# Side-chain replacements in a nanobody against a DUF5069 protein

The surface this nanobody covered was mostly loop: both ends of the target chain, a stretch with two adjacent prolines, and the acidic tip of a helix. The target was a DUF5069 domain-containing protein from Verrucomicrobiota, possibly one domain of a longer chain. All structures and effects on binding described here came from computer prediction, not from experiment.

Target sequence: MSFPIRSPRDTVGGIMVFGRILDKIRLNASEGLPPGYHLGIIAGKRTFDDRVCTLLGVTFEALSARVLDGGTDEELLEWCFQNGRKPDPEHIELFNGFMMKRGWRDVATSGLIQQRAEAGLGHREDLVTFFDLMDTEEGRAA

Starting nanobody: QVQLQESGGGLVQAGGSLRLSCAASGSISRIDFAGWYRQAPGKQREFVAISWGTGGAYAGSVKGRFTISRDNAKNTVYLQMNSLEPEDTAVYYCNVKSGRRNYWGQGTQVTVSA

Predicted starting complex, target first:
Amino acid sequence: MSFPIRSPRDTVGGIMVFGRILDKIRLNASEGLPPGYHLGIIAGKRTFDDRVCTLLGVTFEALSARVLDGGTDEELLEWCFQNGRKPDPEHIELFNGFMMKRGWRDVATSGLIQQRAEAGLGHREDLVTFFDLMDTEEGRAA
Amino acid sequence: QVQLQESGGGLVQAGGSLRLSCAASGSISRIDFAGWYRQAPGKQREFVAISWGTGGAYAGSVKGRFTISRDNAKNTVYLQMNSLEPEDTAVYYCNVKSGRRNYWGQGTQVTVSA
Repeated sequence: MSFPIRSPRDTVGGIMVFGRILDKIRLNASEGLPPGYHLGIIAGKRTFDDRVCTLLGVTFEALSARVLDGGTDEELLEWCFQNGRKPDPEHIELFNGFMMKRGWRDVATSGLIQQRAEAGLGHREDLVTFFDLMDTEEGRAA
Repeated sequence: QVQLQESGGGLVQAGGSLRLSCAASGSISRIDFAGWYRQAPGKQREFVAISWGTGGAYAGSVKGRFTISRDNAKNTVYLQMNSLEPEDTAVYYCNVKSGRRNYWGQGTQVTVSA
């Protein structure tokens, strides 16, 4: 049983984070997002949502509108390929590798530490990536 | 000291009911998000129920049997657990977000006997 927004580690078509974006768009339209959750683009920041949209060559606004018309996760990814681009397997591997390690020994580490503390988990020094923090906060990891 | 205090756990026979309470200290001025999570021995902590604003969600295994609620005047979160099954045996943890702060309780044991 899972939190209503899937893990960023879960893939659709081998691409991490994409399915999570779909969950957030759908949840926002039906229930609204829980406090602390964000959708899409934040001025001056490269959000995870923005990075997925860049990989697929679509705008967040176009993806969001398409998701709200319905369809399966796979149909929505195929739409992204047709209206943007289909990344080759190497680009997917590099994207996934970057995303899953974000916060570990990179420029985002100080932000991770701050968000971990705000989450009441500052003592959990084993949470070294944003993916670790998300899964822990959402009840998928201890 | 203790920011969230769970109570209402205990031993109950299958088919029974319990109501868990989670009292937030006065230093937690409002409850923007409330959640219940549980952890059985040797297993990962799992999502049970969450509530925020008008939104909310339940784990599939508890939908229809458990109800999360809040009483903002008492600064308290509840979990009504009906039709309990042995598989519901776990330590239940309360989670509250208030402003930018996220708080976790220390847990209360629920044991459901066959």

Residues are numbered sequentially along each chain, not by an antibody scheme. Each round modified the running best, initially the starting nanobody.

## Round 1: Ala57→Phe

Ala57, in the binder's CDR2, rested against target Pro4. Its replacement with phenylalanine was predicted to diminish binding. The model could not place the variant reliably, perhaps because the ring needed more room than the site offered.

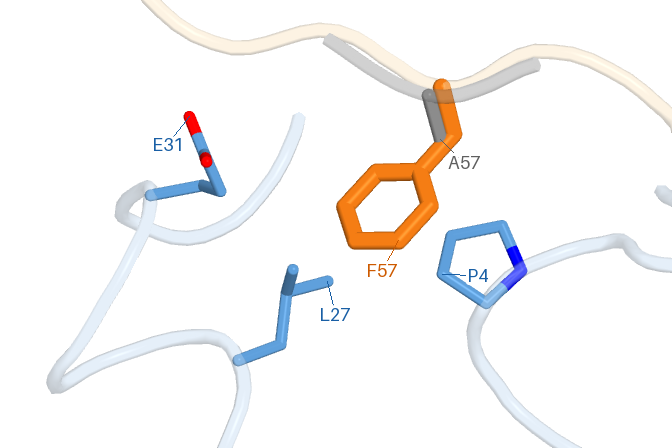
Ala57→Phe near target Pro4, Leu27 and Glu31, with the old side chain gray, the new one orange and target residues blue. These views use one predicted model apiece and draw its polar contacts as dashes; only those that persist from model to model count as bonds in the text.

## Round 2: Gly56→Arg

Neighboring Gly56 only grazed target Glu31. With arginine there, predicted affinity decreased sharply. No dependable binding position emerged, although the charges were complementary. The loop may have relied on glycine's small size or backbone freedom.

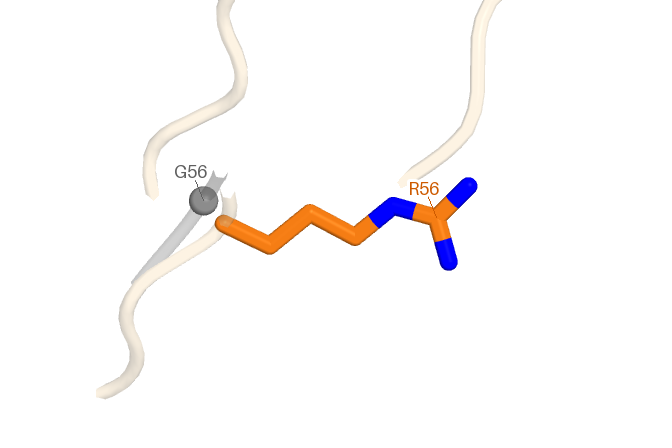
Gly56→Arg, with no target residue close enough to be drawn.

## Round 3: Gly56→Ser

The same glycine, at the edge of target Glu31, became serine. This too was predicted to diminish binding greatly, and the complex was left uncertain. That so small a side chain was costly pointed toward a backbone preference for glycine.

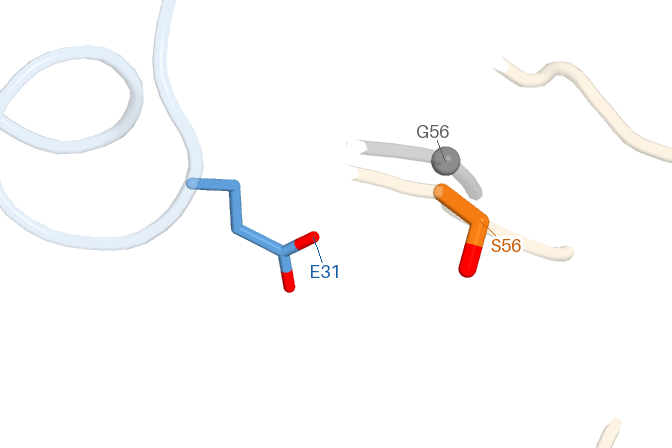
Gly56→Ser beside target Glu31.

## Round 4: Phe33→Asp

Phe33, in CDR1, lay against target Pro34 and Pro35. Aspartate brought a steep decrease in predicted affinity. The variant had no clear docking position, probably because proline rings offer nonpolar surface and nothing to compensate a buried charge.

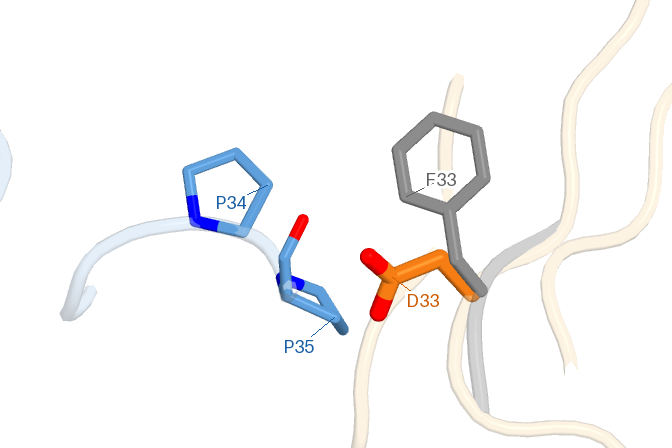
Phe33→Asp, overlaid on the earlier design's pose, with target Pro34 and Pro35.

## Round 5: Asn102→Asp

In CDR3, Asn102 touched target Ala119 and formed a backbone-to-backbone hydrogen bond with Glu118. The replacement was predicted to diminish binding severely, and the model settled on no arrangement. Aspartate has nearly the same shape as asparagine, so repulsion from the target glutamate was a plausible cause.

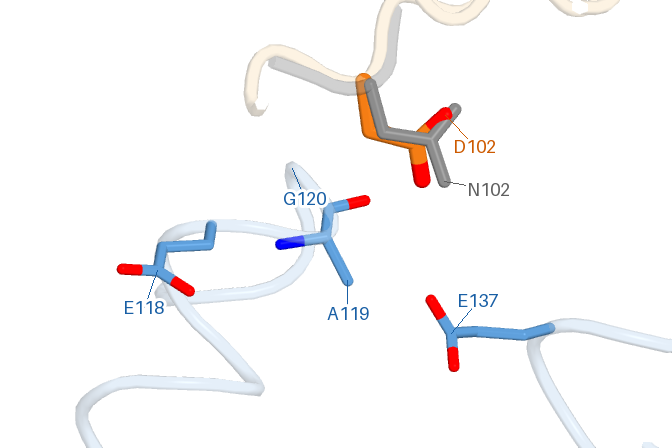
Asn102→Asp, overlaid on the earlier design's pose, with target Glu118, Ala119, Gly120 and Glu137.

## Round 6: Asp32→Gly + Asn102→His

Asp32, in CDR1, barely reached target Pro35, while Asn102 lay along target Glu118 and Ala119. Predicted affinity decreased greatly for the pair, which could not be positioned with confidence. Glycine might have loosened CDR1, or histidine crowded the helix tip, but their effects were inseparable.

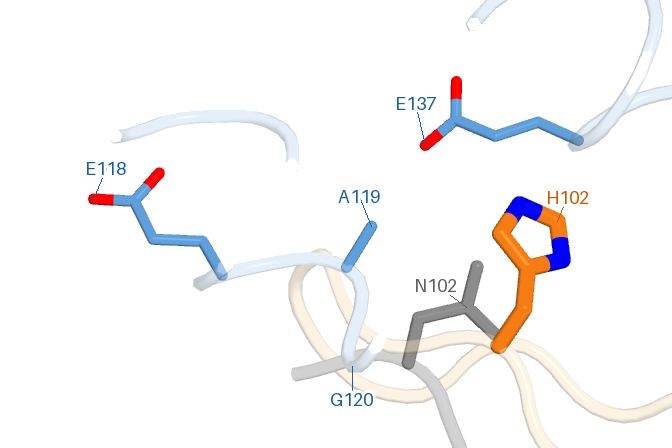
Asn102→His near target Glu118, Ala119, Gly120 and Glu137.

## Round 7: Phe33→Met + Lys97→Arg

Phe33 covered the target's proline pair, and Lys97, in CDR3, brushed target Pro35 and Tyr37. Together the replacements were predicted to boost binding, and this design became the running best.

Met33 kept contact with both prolines, and Arg97 packed against Pro35. Binder Trp52 gained contact with target Glu31 but lost its hydrogen bond to the Gly32 backbone. Flexible methionine and the flat end of arginine may have fitted the prolines more closely, though neither could be credited alone.

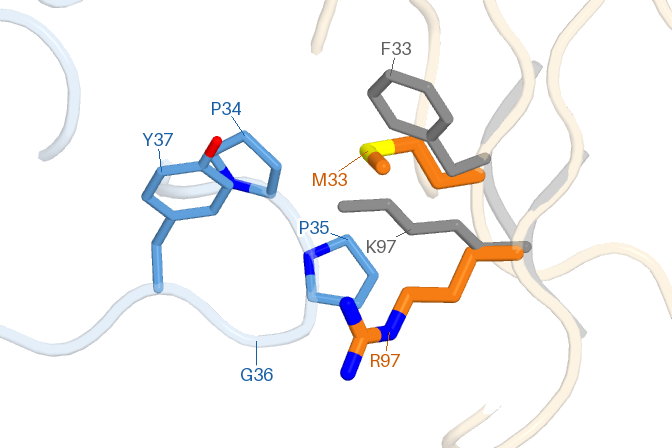
Phe33→Met + Lys97→Arg with target Pro34, Pro35, Gly36 and Tyr37.

## Round 8: Gly56→Pro + Ala57→Val

In the new running best, the Gly56 backbone hydrogen-bonded to target Glu31, and Ala57 still met target Pro4. Predicted affinity decreased when both were replaced.

Pro56, which has no backbone NH, lost that bond, while Val57 touched Pro4 and Glu31. Binder Trp52 regained its bond to target Gly32 but left Glu31, and binder Met33 and Tyr37 lost contact with target Pro35 and Gly139, respectively. A stiffer, bulkier CDR2 may have shifted the whole fit.

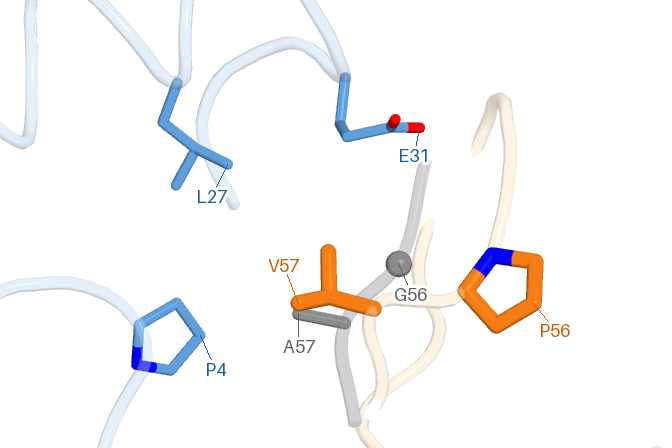
Gly56→Pro + Ala57→Val near target Pro4, Leu27 and Glu31.

## Round 9: Asp32→Asn + Ala57→Leu

Binder Asp32 skimmed target Pro35, and Ala57 sat on target Pro4. This combination was predicted to diminish binding strongly and gave no trustworthy complex. Another larger residue at position 57 suggested crowding, although asparagine could have contributed.

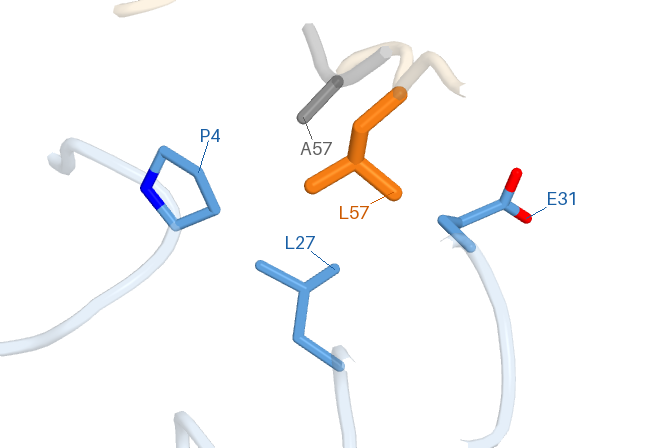
Ala57→Leu near target Pro4, Leu27 and Glu31.

## Round 10: Arg100→Lys

Arg100, in CDR3, packed against target Glu118 and formed a salt bridge with it. Lysine left predicted affinity essentially unchanged, so arginine stayed.

Lys100 preserved both interactions, suggesting that either positive side chain could serve. Other contacts were reshuffled: binder Tyr37 and Arg97, for example, gained hydrogen bonds to the target backbone, while Asn102 lost its hold on the helix tip.

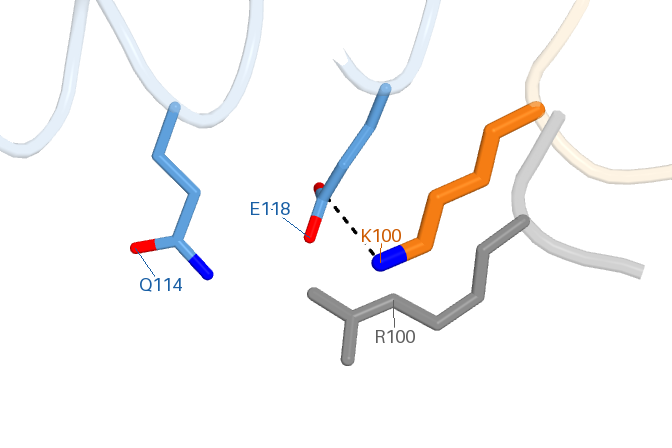
Arg100→Lys with target Gln114 and Glu118.

## Round 11: Trp52→Lys

Trp52, in CDR2, spanned the target from Glu31 to Pro35 and hydrogen-bonded to the Leu33 backbone. A large decrease in predicted affinity followed its replacement with lysine, and the model found no convincing placement. A thin, charged chain presumably could not cover the loop as the broad indole ring had.

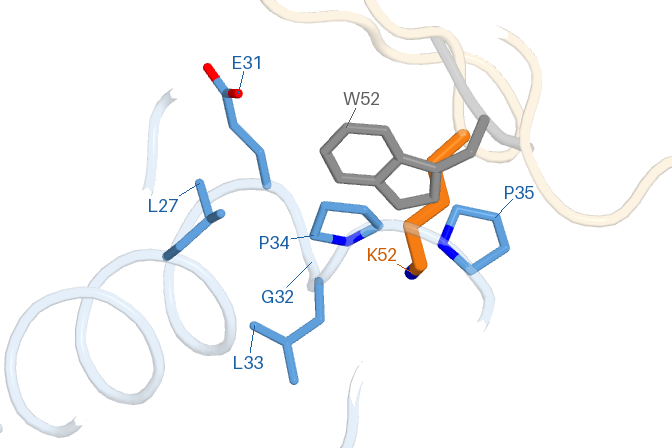
Trp52→Lys with target Leu27 and Glu31 through Pro35.

## Round 12: Asp32→Ala + Gly56→Arg

Asp32 made marginal contact with target Pro35, and Gly56 bonded through its backbone to target Glu31. The two replacements were predicted to diminish binding substantially.

Yet Ala32 packed on Pro35, and Arg56 retained the backbone bond. Binder Arg97 traded packing on Pro35 for a bond to its backbone, and Asn102 lost its bond to target Glu118. These changes hardly explained so large a drop, but Gly56→Arg had already been costly alone.

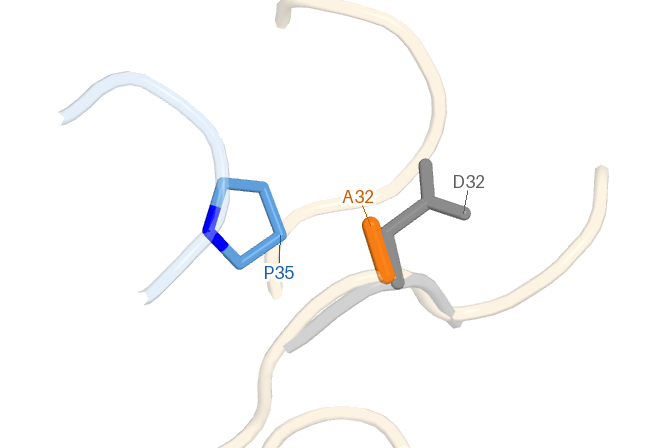
Asp32→Ala beside target Pro35.

## Round 13: Trp52→Leu

Trp52, lying across target Glu31 to Pro35, was next replaced with leucine. Predicted affinity decreased steeply, with no well-defined complex. Hydrophobicity alone was apparently insufficient, since leucine lacks both the indole's breadth and its hydrogen-bond donor.

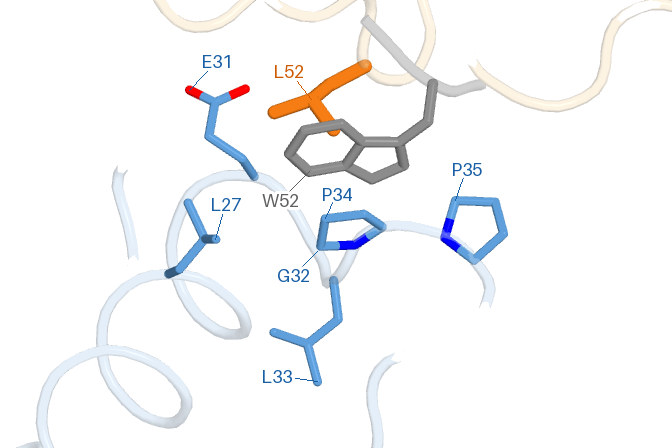
Trp52→Leu, overlaid on the earlier design's pose, with target Leu27 and Glu31 through Pro35.

## Round 14: Asp32→Ile

Asp32, still only just touching target Pro35, became isoleucine. The replacement was predicted to boost binding greatly and was carried into the running best.

Ile32 packed against Pro35, and binder framework residue Trp104 gained contact with target Gly120. Exchanging a charge for a branched hydrocarbon probably suited the nonpolar proline ring. Glycine, asparagine and alanine had each been tried here only alongside another replacement, so their own effects remained unknown.

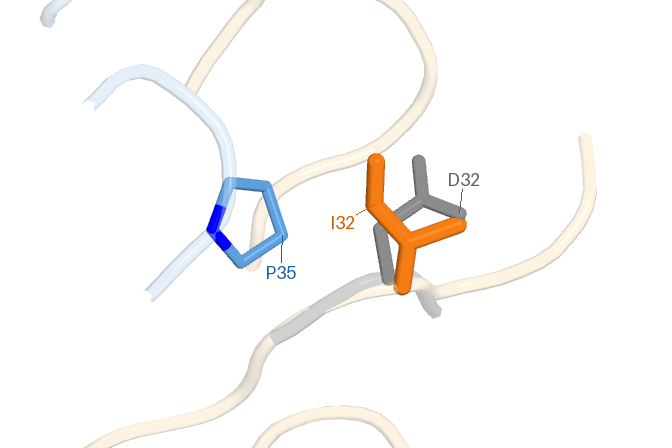
Asp32→Ile beside target Pro35.

## Round 15: Tyr58→Arg + Arg97→Thr

Tyr58, in CDR2, had no consistent target contact, whereas Arg97 leaned on target Pro35. Replacing both caused a large decrease in predicted affinity and left the binding mode unresolved. Threonine may have been too short to reach Pro35, or losing the tyrosine may have unsettled the nanobody itself.

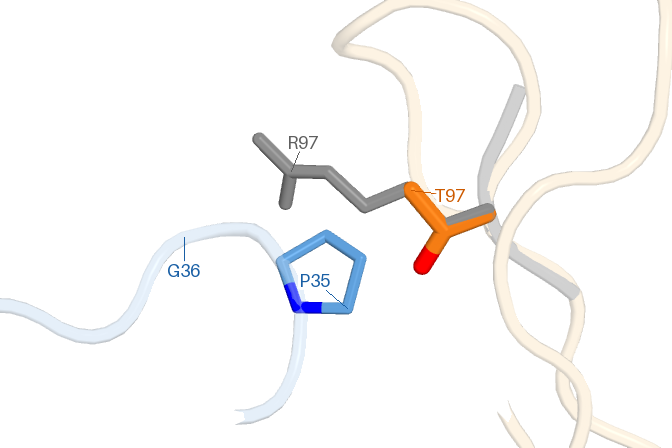
Arg97→Thr, overlaid on the earlier design's pose, with target Pro35 and Gly36.

## Round 16: Asn102→Ser

By now Asn102 touched target Ala119 and made backbone-to-backbone hydrogen bonds with Glu118 and Gly120. With serine, predicted affinity increased, and the variant became the running best.

Ser102 kept the Glu118 bond and Ala119 contact, but not the Gly120 bond. Binder Trp52 recovered its bond to target Gly32 and lost contact with Glu31. The contacts offered no obvious explanation, though a small, neutral side chain may have sat more easily against the helix tip.

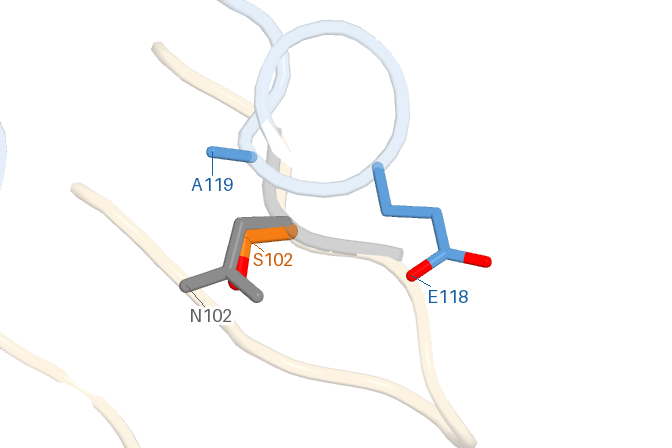
Asn102→Ser with target Glu118 and Ala119.

## The resulting nanobody

The overall best design carried Asp32→Ile + Phe33→Met + Lys97→Arg + Asn102→Ser. Its interface was modelled with confidence, and its predicted affinity was far above that of the start.

Final nanobody: QVQLQESGGGLVQAGGSLRLSCAASGSISRIIMAGWYRQAPGKQREFVAISWGTGGAYAGSVKGRFTISRDNAKNTVYLQMNSLEPEDTAVYYCNVRSGRRSYWGQGTQVTVSA

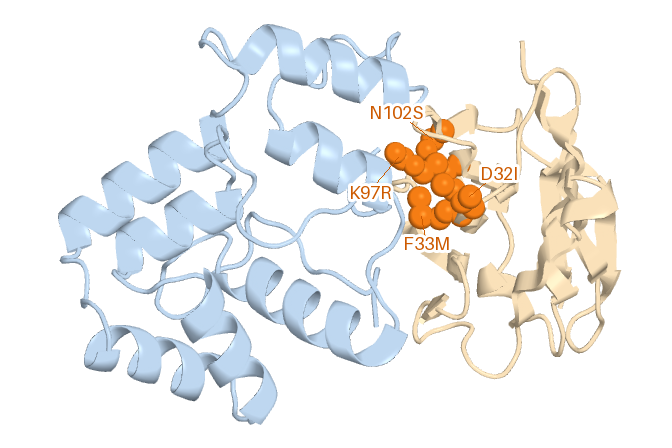
The whole final complex, with the target pale blue, the binder pale orange and side chains that differ from the start as orange spheres.

## What this target wants from a binder

The predictions favored nonpolar cover for target Pro34 and Pro35. Binder Trp52 lay over this loop and bonded to its backbone, joined by Ile32, Met33 and the long side chain of Arg97. At the helix tip, they favored a positive residue at binder position 100, arginine or lysine, to pair with target Glu118, and a small, neutral serine at 102.

Binder Gly56 and Ala57, facing target Glu31 and Pro4, fared best left small. The framework also contributed, although no round tested it: binder Phe47 lay on the target's N-terminus, Tyr37 and Gln44 on its C-terminal end, and Trp104 on target Gly120 and Leu121.

The predictions argued against aspartate at binder positions 32, 33 or 102, against replacing Gly56 or enlarging Ala57, and against giving up the indole of Trp52.